A binder for this site on a bacterial NADPH:quinone reductase-like Zn-dependent oxidoreductase faced two chemical demands. It had to cover greasy side chains, and it had to supply hydrogen bonds to the hydroxyls and exposed backbone beside them. Nothing here was measured: every structure and outcome is a prediction.

Target sequence: MLQTAYGSLTVGLDMQPGQWILIRGGTSSVGMAASILAKRHGLTVVSTTRNPAEADALRDIGVDFVIEDDAEVAPRVREHFPSGVDCALELAGTPTLQDTLKSVRVHGVACFTGMLSNEWTVKDFYPIDYLPRGVRLTAYSGEASDLPADVLQGFLDDVAAGKAQVPVDSVYDFAGIQEAHRRMEGGLARGKMVGQPR

Starting minibinder, 84 residues: GKLTADEAIAILYYLAVEEILQEIKRAVHRAGDDDEDIDIRKKIVLSYRNPDFRVSMTVDAVYTRDGDGDEEIEFDVDVVVREN

The predicted pose of the binder on its target:
Amino acid sequence: MLQTAYGSLTVGLDMQPGQWILIRGGTSSVGMAASILAKRHGLTVVSTTRNPAEADALRDIGVDFVIEDDAEVAPRVREHFPSGVDCALELAGTPTLQDTLKSVRVHGVACFTGMLSNEWTVKDFYPIDYLPRGVRLTAYSGEASDLPADVLQGFLDDVAAGKAQVPVDSVYDFAGIQEAHRRMEGGLARGKMVGQPR
Amino acid sequence: GKLTADEAIAILYYLAVEEILQEIKRAVHRAGDDDEDIDIRKKIVLSYRNPDFRVSMTVDAVYTRDGDGDEEIEFDVDVVVREN
Repeated sequence: MLQTAYGSLTVGLDMQPGQWILIRGGTSSVGMAASILAKRHGLTVVSTTRNPAEADALRDIGVDFVIEDDAEVAPRVREHFPSGVDCALELAGTPTLQDTLKSVRVHGVACFTGMLSNEWTVKDFYPIDYLPRGVRLTAYSGEASDLPADVLQGFLDDVAAGKAQVPVDSVYDFAGIQEAHRRMEGGLARGKMVGQPR
Repeated sequence: GKLTADEAIAILYYLAVEEILQEIKRAVHRAGDDDEDIDIRKKIVLSYRNPDFRVSMTVDAVYTRDGDGDEEIEFDVDVVVREN
């Protein structure tokens, strides 16, 4: 989650302080990490959720605007930002991607990372119809080893200070880890834990 | 405040495993549905320090899928904690 969020924001979006960012899929683990990292970098964060009850959790991590995701988010984004946001991170997948692009300002960028819907492709892609004028689309896929040590250090320091939170229940022991893996894998794979806690 | 060593270990482990699982999911998707046996290996090293301690964690994962489609993931975790 943390590496994917960091790489998407840096390599994908080239995020800059003072920019406005839309995070499509804001309650996902990647989405919450991206909101925390973007706020840390001085951005104004707009996050989406399909469940209004999650809005307070998003605000608690510093999200500036929470928008209900009913599939057409761009008009609501433009109520707050009439010209659109500077950049957007697409975590929900290709079914929402064109709407996410419509939320982005001229000269802005959207980054597709697309983890939630298990939808990865756009059929019959016609660029002139699909992309809003002057809006750029990029994608990001990284590896766990790409996370800089100082980024990880800063994230855990923020958790210690109450400025960030990890989106899982508070305490893993090694016995509970197999259950967490089943939830993430959707029942297709099985985890086996071998640990040496010091 | 400050994290305890146990809290830091739990957070580092969660971050490592979740990132590795996302990488494996992408790699399995790219591999497709061939009848071939596949073996995907991932390794991550994470560290954290505060005034009270330093933690280093290595997580090695091996994903396998045999020709029948049976899947397995094994994690091997090595943690070193040093008090300052």

The binder met the target mainly through its first helix and first strand. Each variant was made from, and compared with, the best design so far, called the template. All edits were to the binder.

## Variant 1: positions 23 and 76

Glu23→Tyr with Asp76→Ser was predicted to be tolerated, without displacing the template. Glu23 had hydrogen-bonded to the backbone of target Ala144, whereas tyrosine only grazed target Glu143. A new bond from binder Lys25 to target Asn118 may have compensated. Position 76 stayed off the interface.

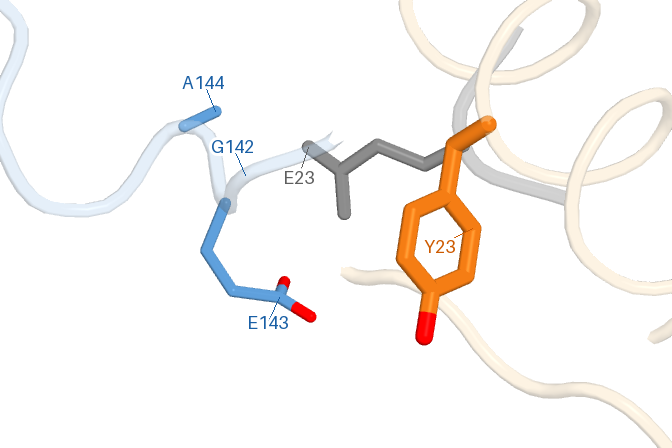
Glu23→Tyr near target Gly142, Glu143 and Ala144, with the old side chain gray, the new one orange and target residues blue. In every panel, a dashed line is a polar contact in that particular model; a bond that most other predictions lack is treated as absent in the text.

## Variant 2: positions 3, 15, 19 and 23

With Leu3→Ala, Leu15→Phe, Glu19→Gln and Glu23→Trp, computed binding went down sharply. The model could not place the binder reliably. Leu3 had covered target Leu156 and Ala160, and Leu15 had nestled against target Met1, Leu2 and Phe155. Shrinking one and enlarging the other may have spoiled the fit, but no edit was isolated.

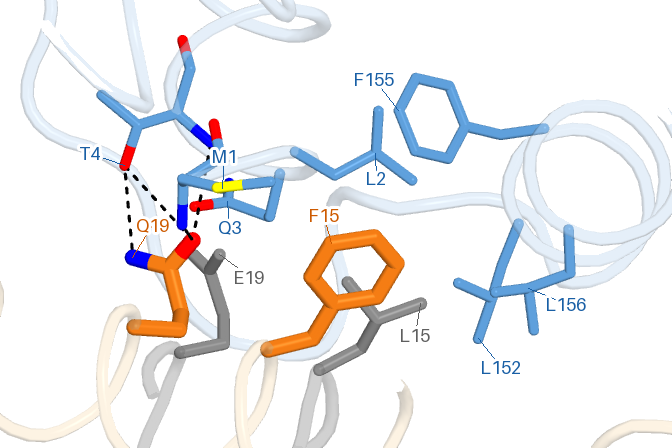
Glu19→Gln and Leu15→Phe with target Met1 to Thr4 and Phe155.

## Variant 3: positions 13 and 78

Tyr13→Lys and Asp78→Leu left computed binding about level. Position 13 let go of target Phe174 and Ile177, while Leu78 reached target Leu188 as the binder shifted, perhaps trading one hydrophobic contact for another.

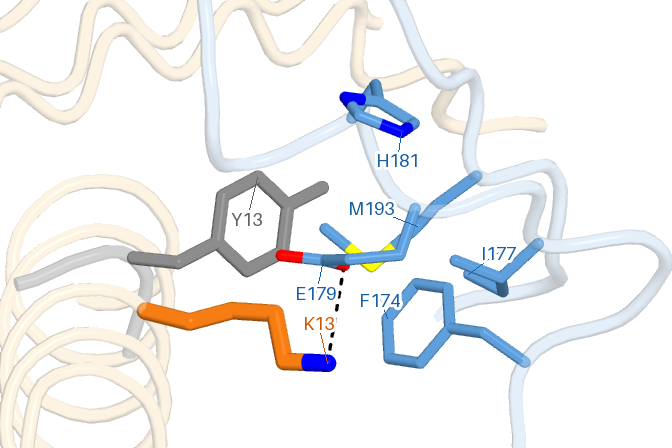
Tyr13→Lys with target Phe174, Ile177 and Met193.

## Variant 4: positions 18, 19, 49 and 72

For Glu18→Lys, Glu19→Val, Arg49→Met and Glu72→Asp, the predicted effect was strongly negative. Position 18 lost its hydrogen bond to target Ser29, and valine could not reproduce Glu19's bonds to target Thr4 and the nearby backbone. New salt bridges, from Lys18 to target Glu185 and Asp72 to target Arg190, apparently could not make up the loss. Met49 kept the backbone bond to target Gln153.

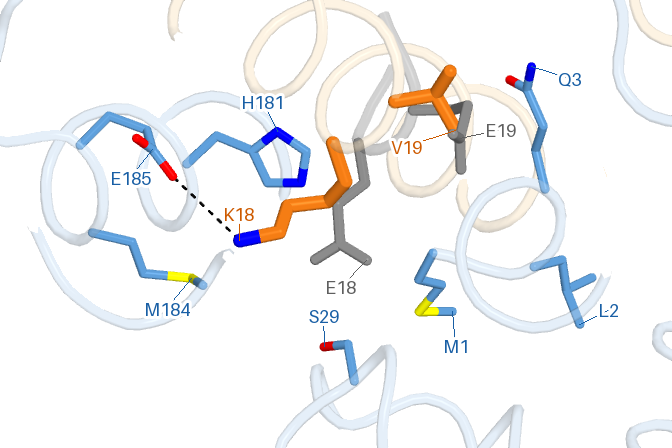
Glu19→Val and Glu18→Lys with target Gln3, Ser29 and Glu185.

## Variant 5: positions 23 and 48

Glu23→Met with Tyr48→Arg made the design far less likely to bind, by the model, and left its position uncertain. Tyr48 had lain against target Gln153 and Leu156 and hydrogen-bonded to Asp157. Because position 23 had already tolerated a replacement, losing this ring was the likelier cause.

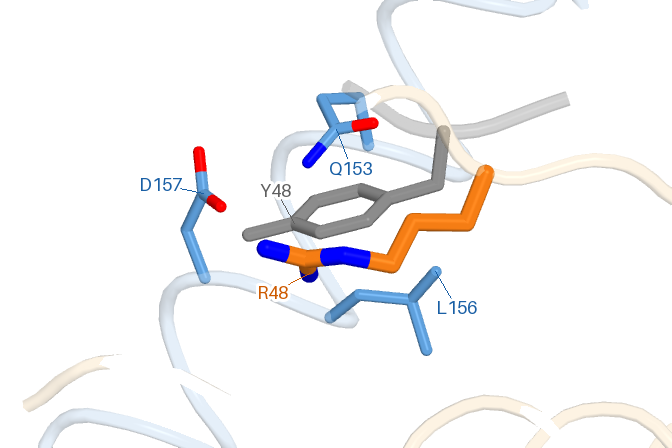
Tyr48→Arg with target Gln153, Leu156 and Asp157.

## Variant 6: positions 72 and 77

Glu72→Thr and Val77→His had a neutral predicted effect. His77 reached target Met184 and Gly191, but the binder moved and its Leu3 left target Leu156, possibly cancelling the gain.

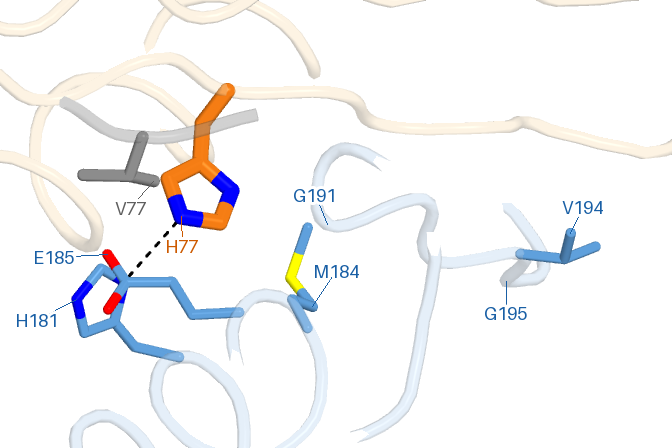
Val77→His with target Met184 and Gly191.

## Variant 7: positions 12, 14, 19 and 49

Together, Leu12→Val, Tyr14→His, Glu19→Gly and Arg49→Glu were predicted to be damaging. Val12 lost target Leu152 and scarcely reached Leu156, His14 held only target Val166, and Gly19 had no side chain to form hydrogen bonds. The shifted binder also brought its Glu23 near target Glu143, so repulsion may have compounded the thinner packing.

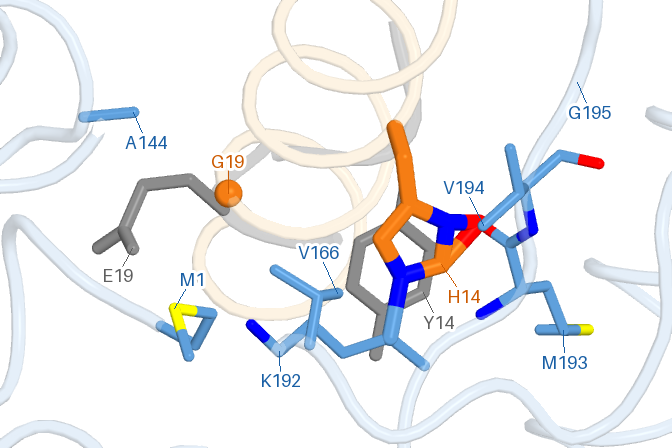
Tyr14→His and Glu19→Gly with target Met1, Ala144 and Val166.

## Variant 8: positions 14 and 72

After Tyr14→Arg and Glu72→Pro, computed binding hardly moved. Arginine merely skimmed the target loop from Val166 onward, where tyrosine had rested, while Pro72 met target Val194. Either the ring was dispensable or the proline offset its loss.

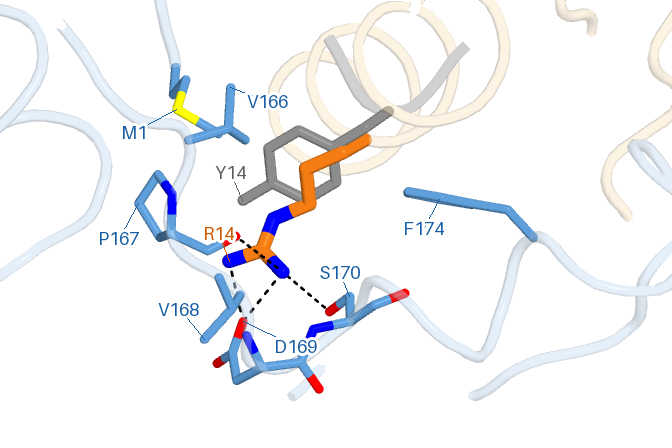
Tyr14→Arg with target Met1 and Val166 to Ser170.

## Variant 9: positions 15 and 18

Leu15→Arg with Glu18→Asp was predicted to be severely damaging, and no convincing complex emerged. Arginine would put a charge among target Met1, Leu2 and Phe155, and the shorter aspartate might not reach target Ser29. Either could explain the drop.

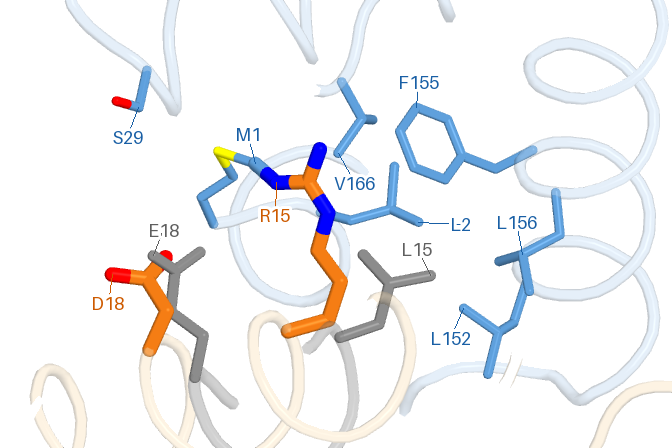
Leu15→Arg and Glu18→Asp with target Met1, Leu2, Ser29 and Phe155.

## Variant 10: positions 10 and 79

Ala10→Val and Val79→Asp left the design about as likely to bind, by the model. The larger Val10 reached target Ile177, and Asp79 made no lasting contact. Binder Glu19 exchanged its bond to target Thr4 for one to the Leu2 backbone, so the added packing came with a rearranged polar network.

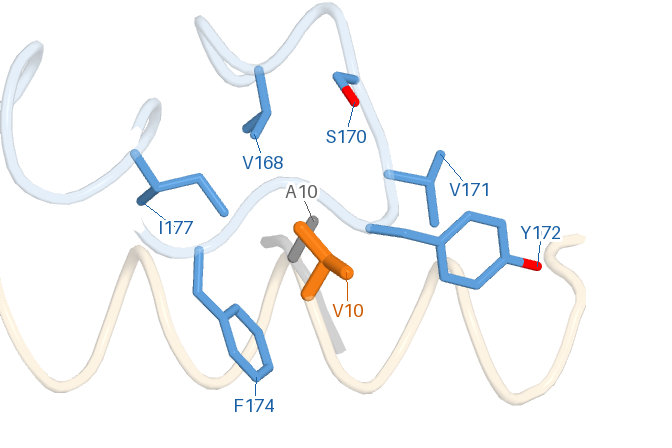
Ala10→Val with target Tyr172 and Ile177.

## Variant 11: positions 14, 18, 19 and 79

With Tyr14→Ser, Glu18→Trp, Glu19→Trp and Val79→Glu, computed binding went down. Trp18 spread over target residues including Val30, Met115 and Met184, and Trp19 bonded to target Gln3. However, Ser14 gave up most of tyrosine's packing, and the displaced binder lost hydrogen bonds to target Thr4, Ser29 and Ala144. Bulk seemed a poor substitute for those bonds.

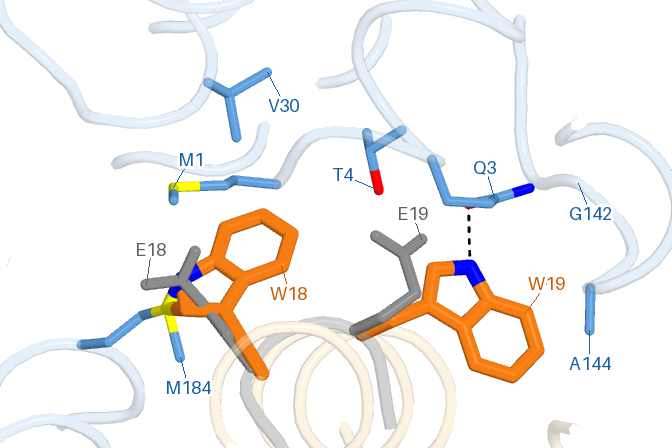
Glu19→Trp and Glu18→Trp with target Gln3, Thr4, Val30 and Met184.

## Variant 12: positions 13 and 23

Tyr13→His and Glu23→Ser were predicted to be tolerated. Both positions largely withdrew from the target. The binder resettled, perhaps compensating through a bond from its Glu18 to the target Met1 backbone and a salt bridge from its Lys42 to target Glu143.

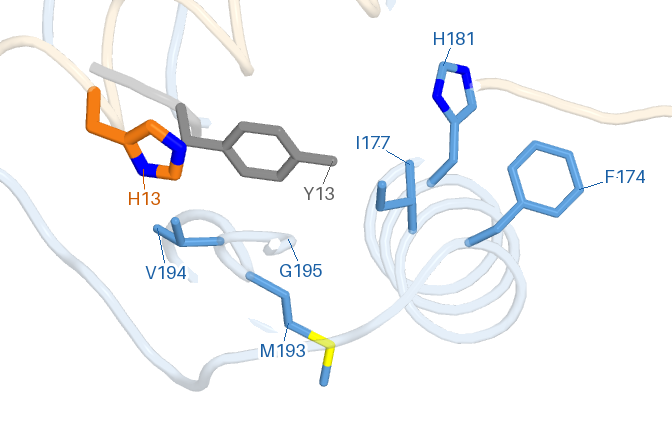
Tyr13→His with target Phe174 and Ile177.

## Variant 13: positions 22, 30, 71 and 74

Gln22→Asn, Arg30→Tyr, Glu71→Asn and Glu74→Asp made little difference to computed binding. The shorter Asn22 stayed against target Met115 but lost the bond to Thr4, while binder Glu18 gained one to the target Met1 backbone. The other new side chains found no stable partner.

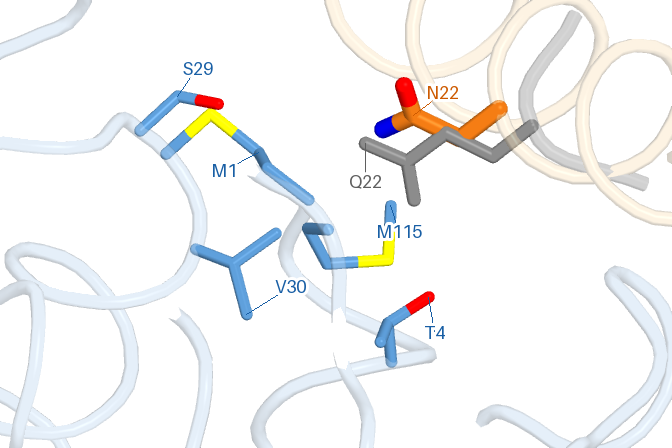
Gln22→Asn with target Thr4 and Met115.

## Variant 14: positions 26 and 44

For Arg26→Trp with Ile44→Gln, the predicted effect was positive, and this variant became the template. Arg26 had touched target Trp120 and hydrogen-bonded to Ser141 and the Gly142 backbone. Tryptophan traded those bonds for broad contact with target Thr4, Met115, Trp120 and Ser141. Gln44 kept isoleucine's contact with target Ala144 and added a hydrogen bond to its backbone. The ring, the amide or both could have contributed.

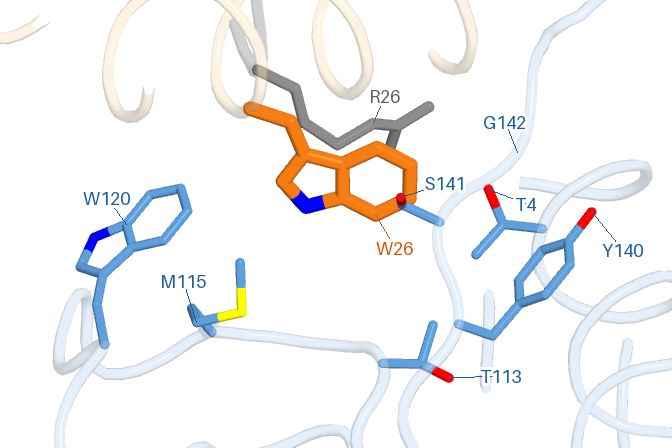
Arg26→Trp with target Thr4, Met115, Trp120 and Ser141.

## Variant 15: positions 19 and 72

Glu19→Gln and Glu72→Ser left computed binding level with the new template and were not kept. Glutamine preserved glutamate's bonds to target Met1 and Thr4 and added one to Gln3, suggesting that the charge was unnecessary. Elsewhere, binder Tyr13 slipped off target Phe174 and Gln178.

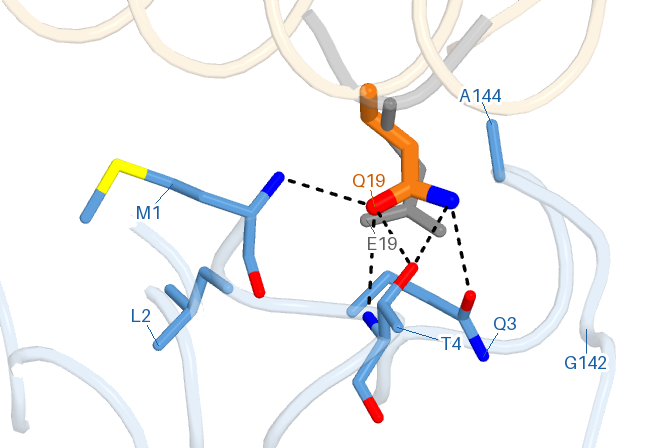
Glu19→Gln with target Met1 to Thr4 and Ala144.

## Variant 16: positions 19, 23, 25 and 72

Glu19→Gln, Glu23→Asn, Lys25→Arg and Glu72→Ser were predicted to be advantageous, and all entered the template. Asn23 bonded to the backbone of target Gly142 as well as Ala144 and removed a negative charge beside target Glu143, which now paired with binder Lys42. Arg25 only brushed target Trp120, where lysine had rested.

The edits at 19 and 72 had been neutral as a pair, making Asn23 the most plausible contributor, although it was not separated from Arg25 and the whole binder shifted.

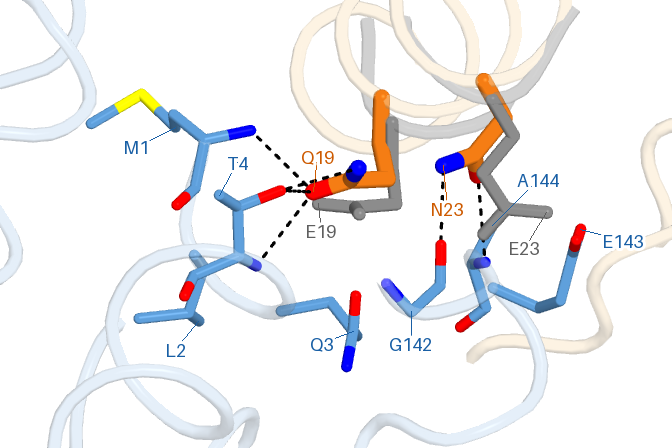
Glu19→Gln and Glu23→Asn with target Met1 to Thr4 and Gly142 to Ala144.

## Variant 17: positions 48 and 75

Tyr48→Gln with Phe75→Asp sent computed binding far down, leaving no dependable placement. Glutamine can hydrogen-bond but lacks the flat ring that had covered target Gln153 and Leu156. Phe75 had no lasting target contact, though a charge there might have disturbed the binder's own fold.

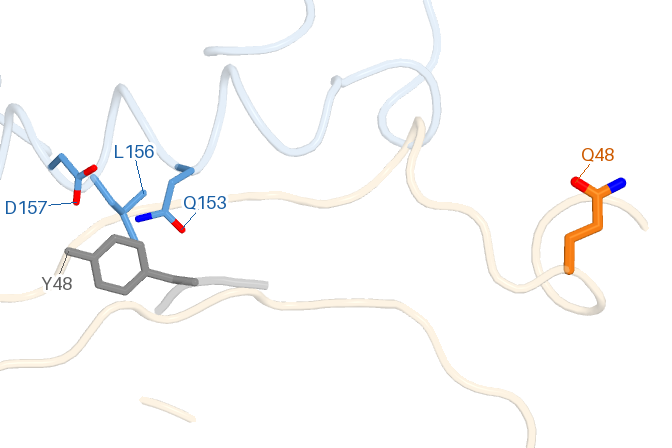
Tyr48→Gln, overlaid on the template's pose, with target Gln153, Leu156 and Asp157.

## Variant 18: positions 21 and 74

Leu21→Met and Glu74→Asp were predicted to be tolerated, and the template stood. Methionine leaned on target Met184 as leucine had, consistent with a like-for-like hydrophobic swap, and position 74 remained outside the interface.

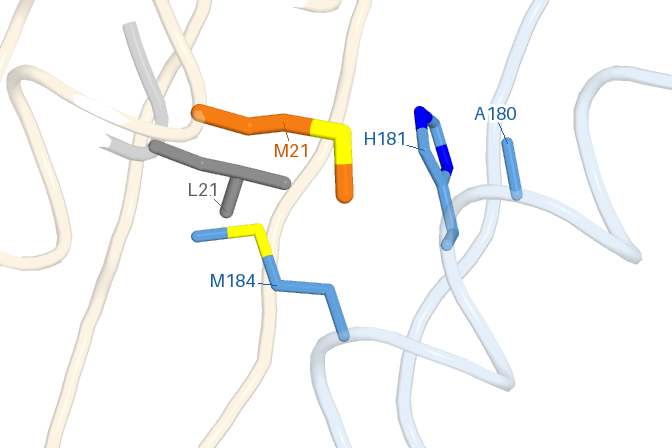
Leu21→Met with target Ala180, His181 and Met184.

## What the predictions favored

The best design was variant 16, carrying Glu19→Gln, Glu23→Asn, Lys25→Arg, Arg26→Trp, Ile44→Gln and Glu72→Ser. By the model, it was far more likely to bind than the start, and its interface was predicted with confidence.

Final sequence: GKLTADEAIAILYYLAVEQILQNIRWAVHRAGDDDEDIDIRKKQVLSYRNPDFRVSMTVDAVYTRDGDGDESIEFDVDVVVREN

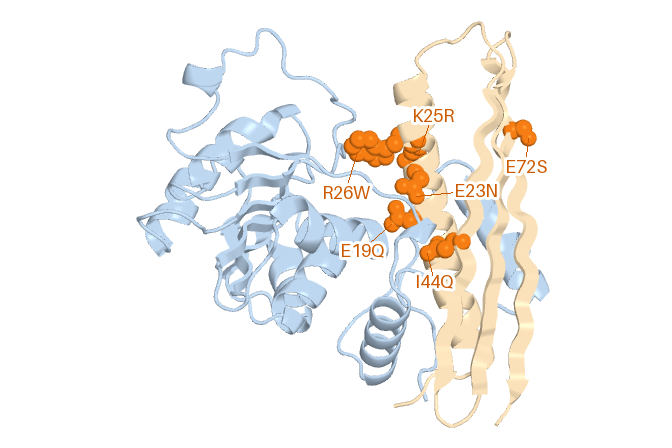
The final complex, with the target pale blue, the binder pale orange and side chains that differ from the start as orange spheres.

The predictions favored keeping a hydrophobic face: binder Leu3, Ile11 and Leu12 around target Leu156, and Leu15 against target Met1, Leu2 and Phe155. Beside it, binder Tyr48 offered both a ring for packing and a hydroxyl for target Asp157. Every variant that replaced Leu15 or Tyr48 fared far worse, though always with other edits present.

At the polar patch, the model preferred well-placed hydrogen bonds: binder Glu18 to target Ser29 and Met1, and glutamate or glutamine at 19 to target Met1 and Thr4. The gains came in combinations that put neutral amides at 23 and 44 against the target backbone around Ala144, and tryptophan at 26 against target Met115 and Trp120.

Binder positions 13, 21 and 22 were more forgiving, and extra contacts from the third strand brought no clear benefit. The predictions argued against charge or extra bulk at 15, losing the ring at 48, and giving up the hydrogen bonds at 18 and 19 in exchange for salt bridges or sheer size.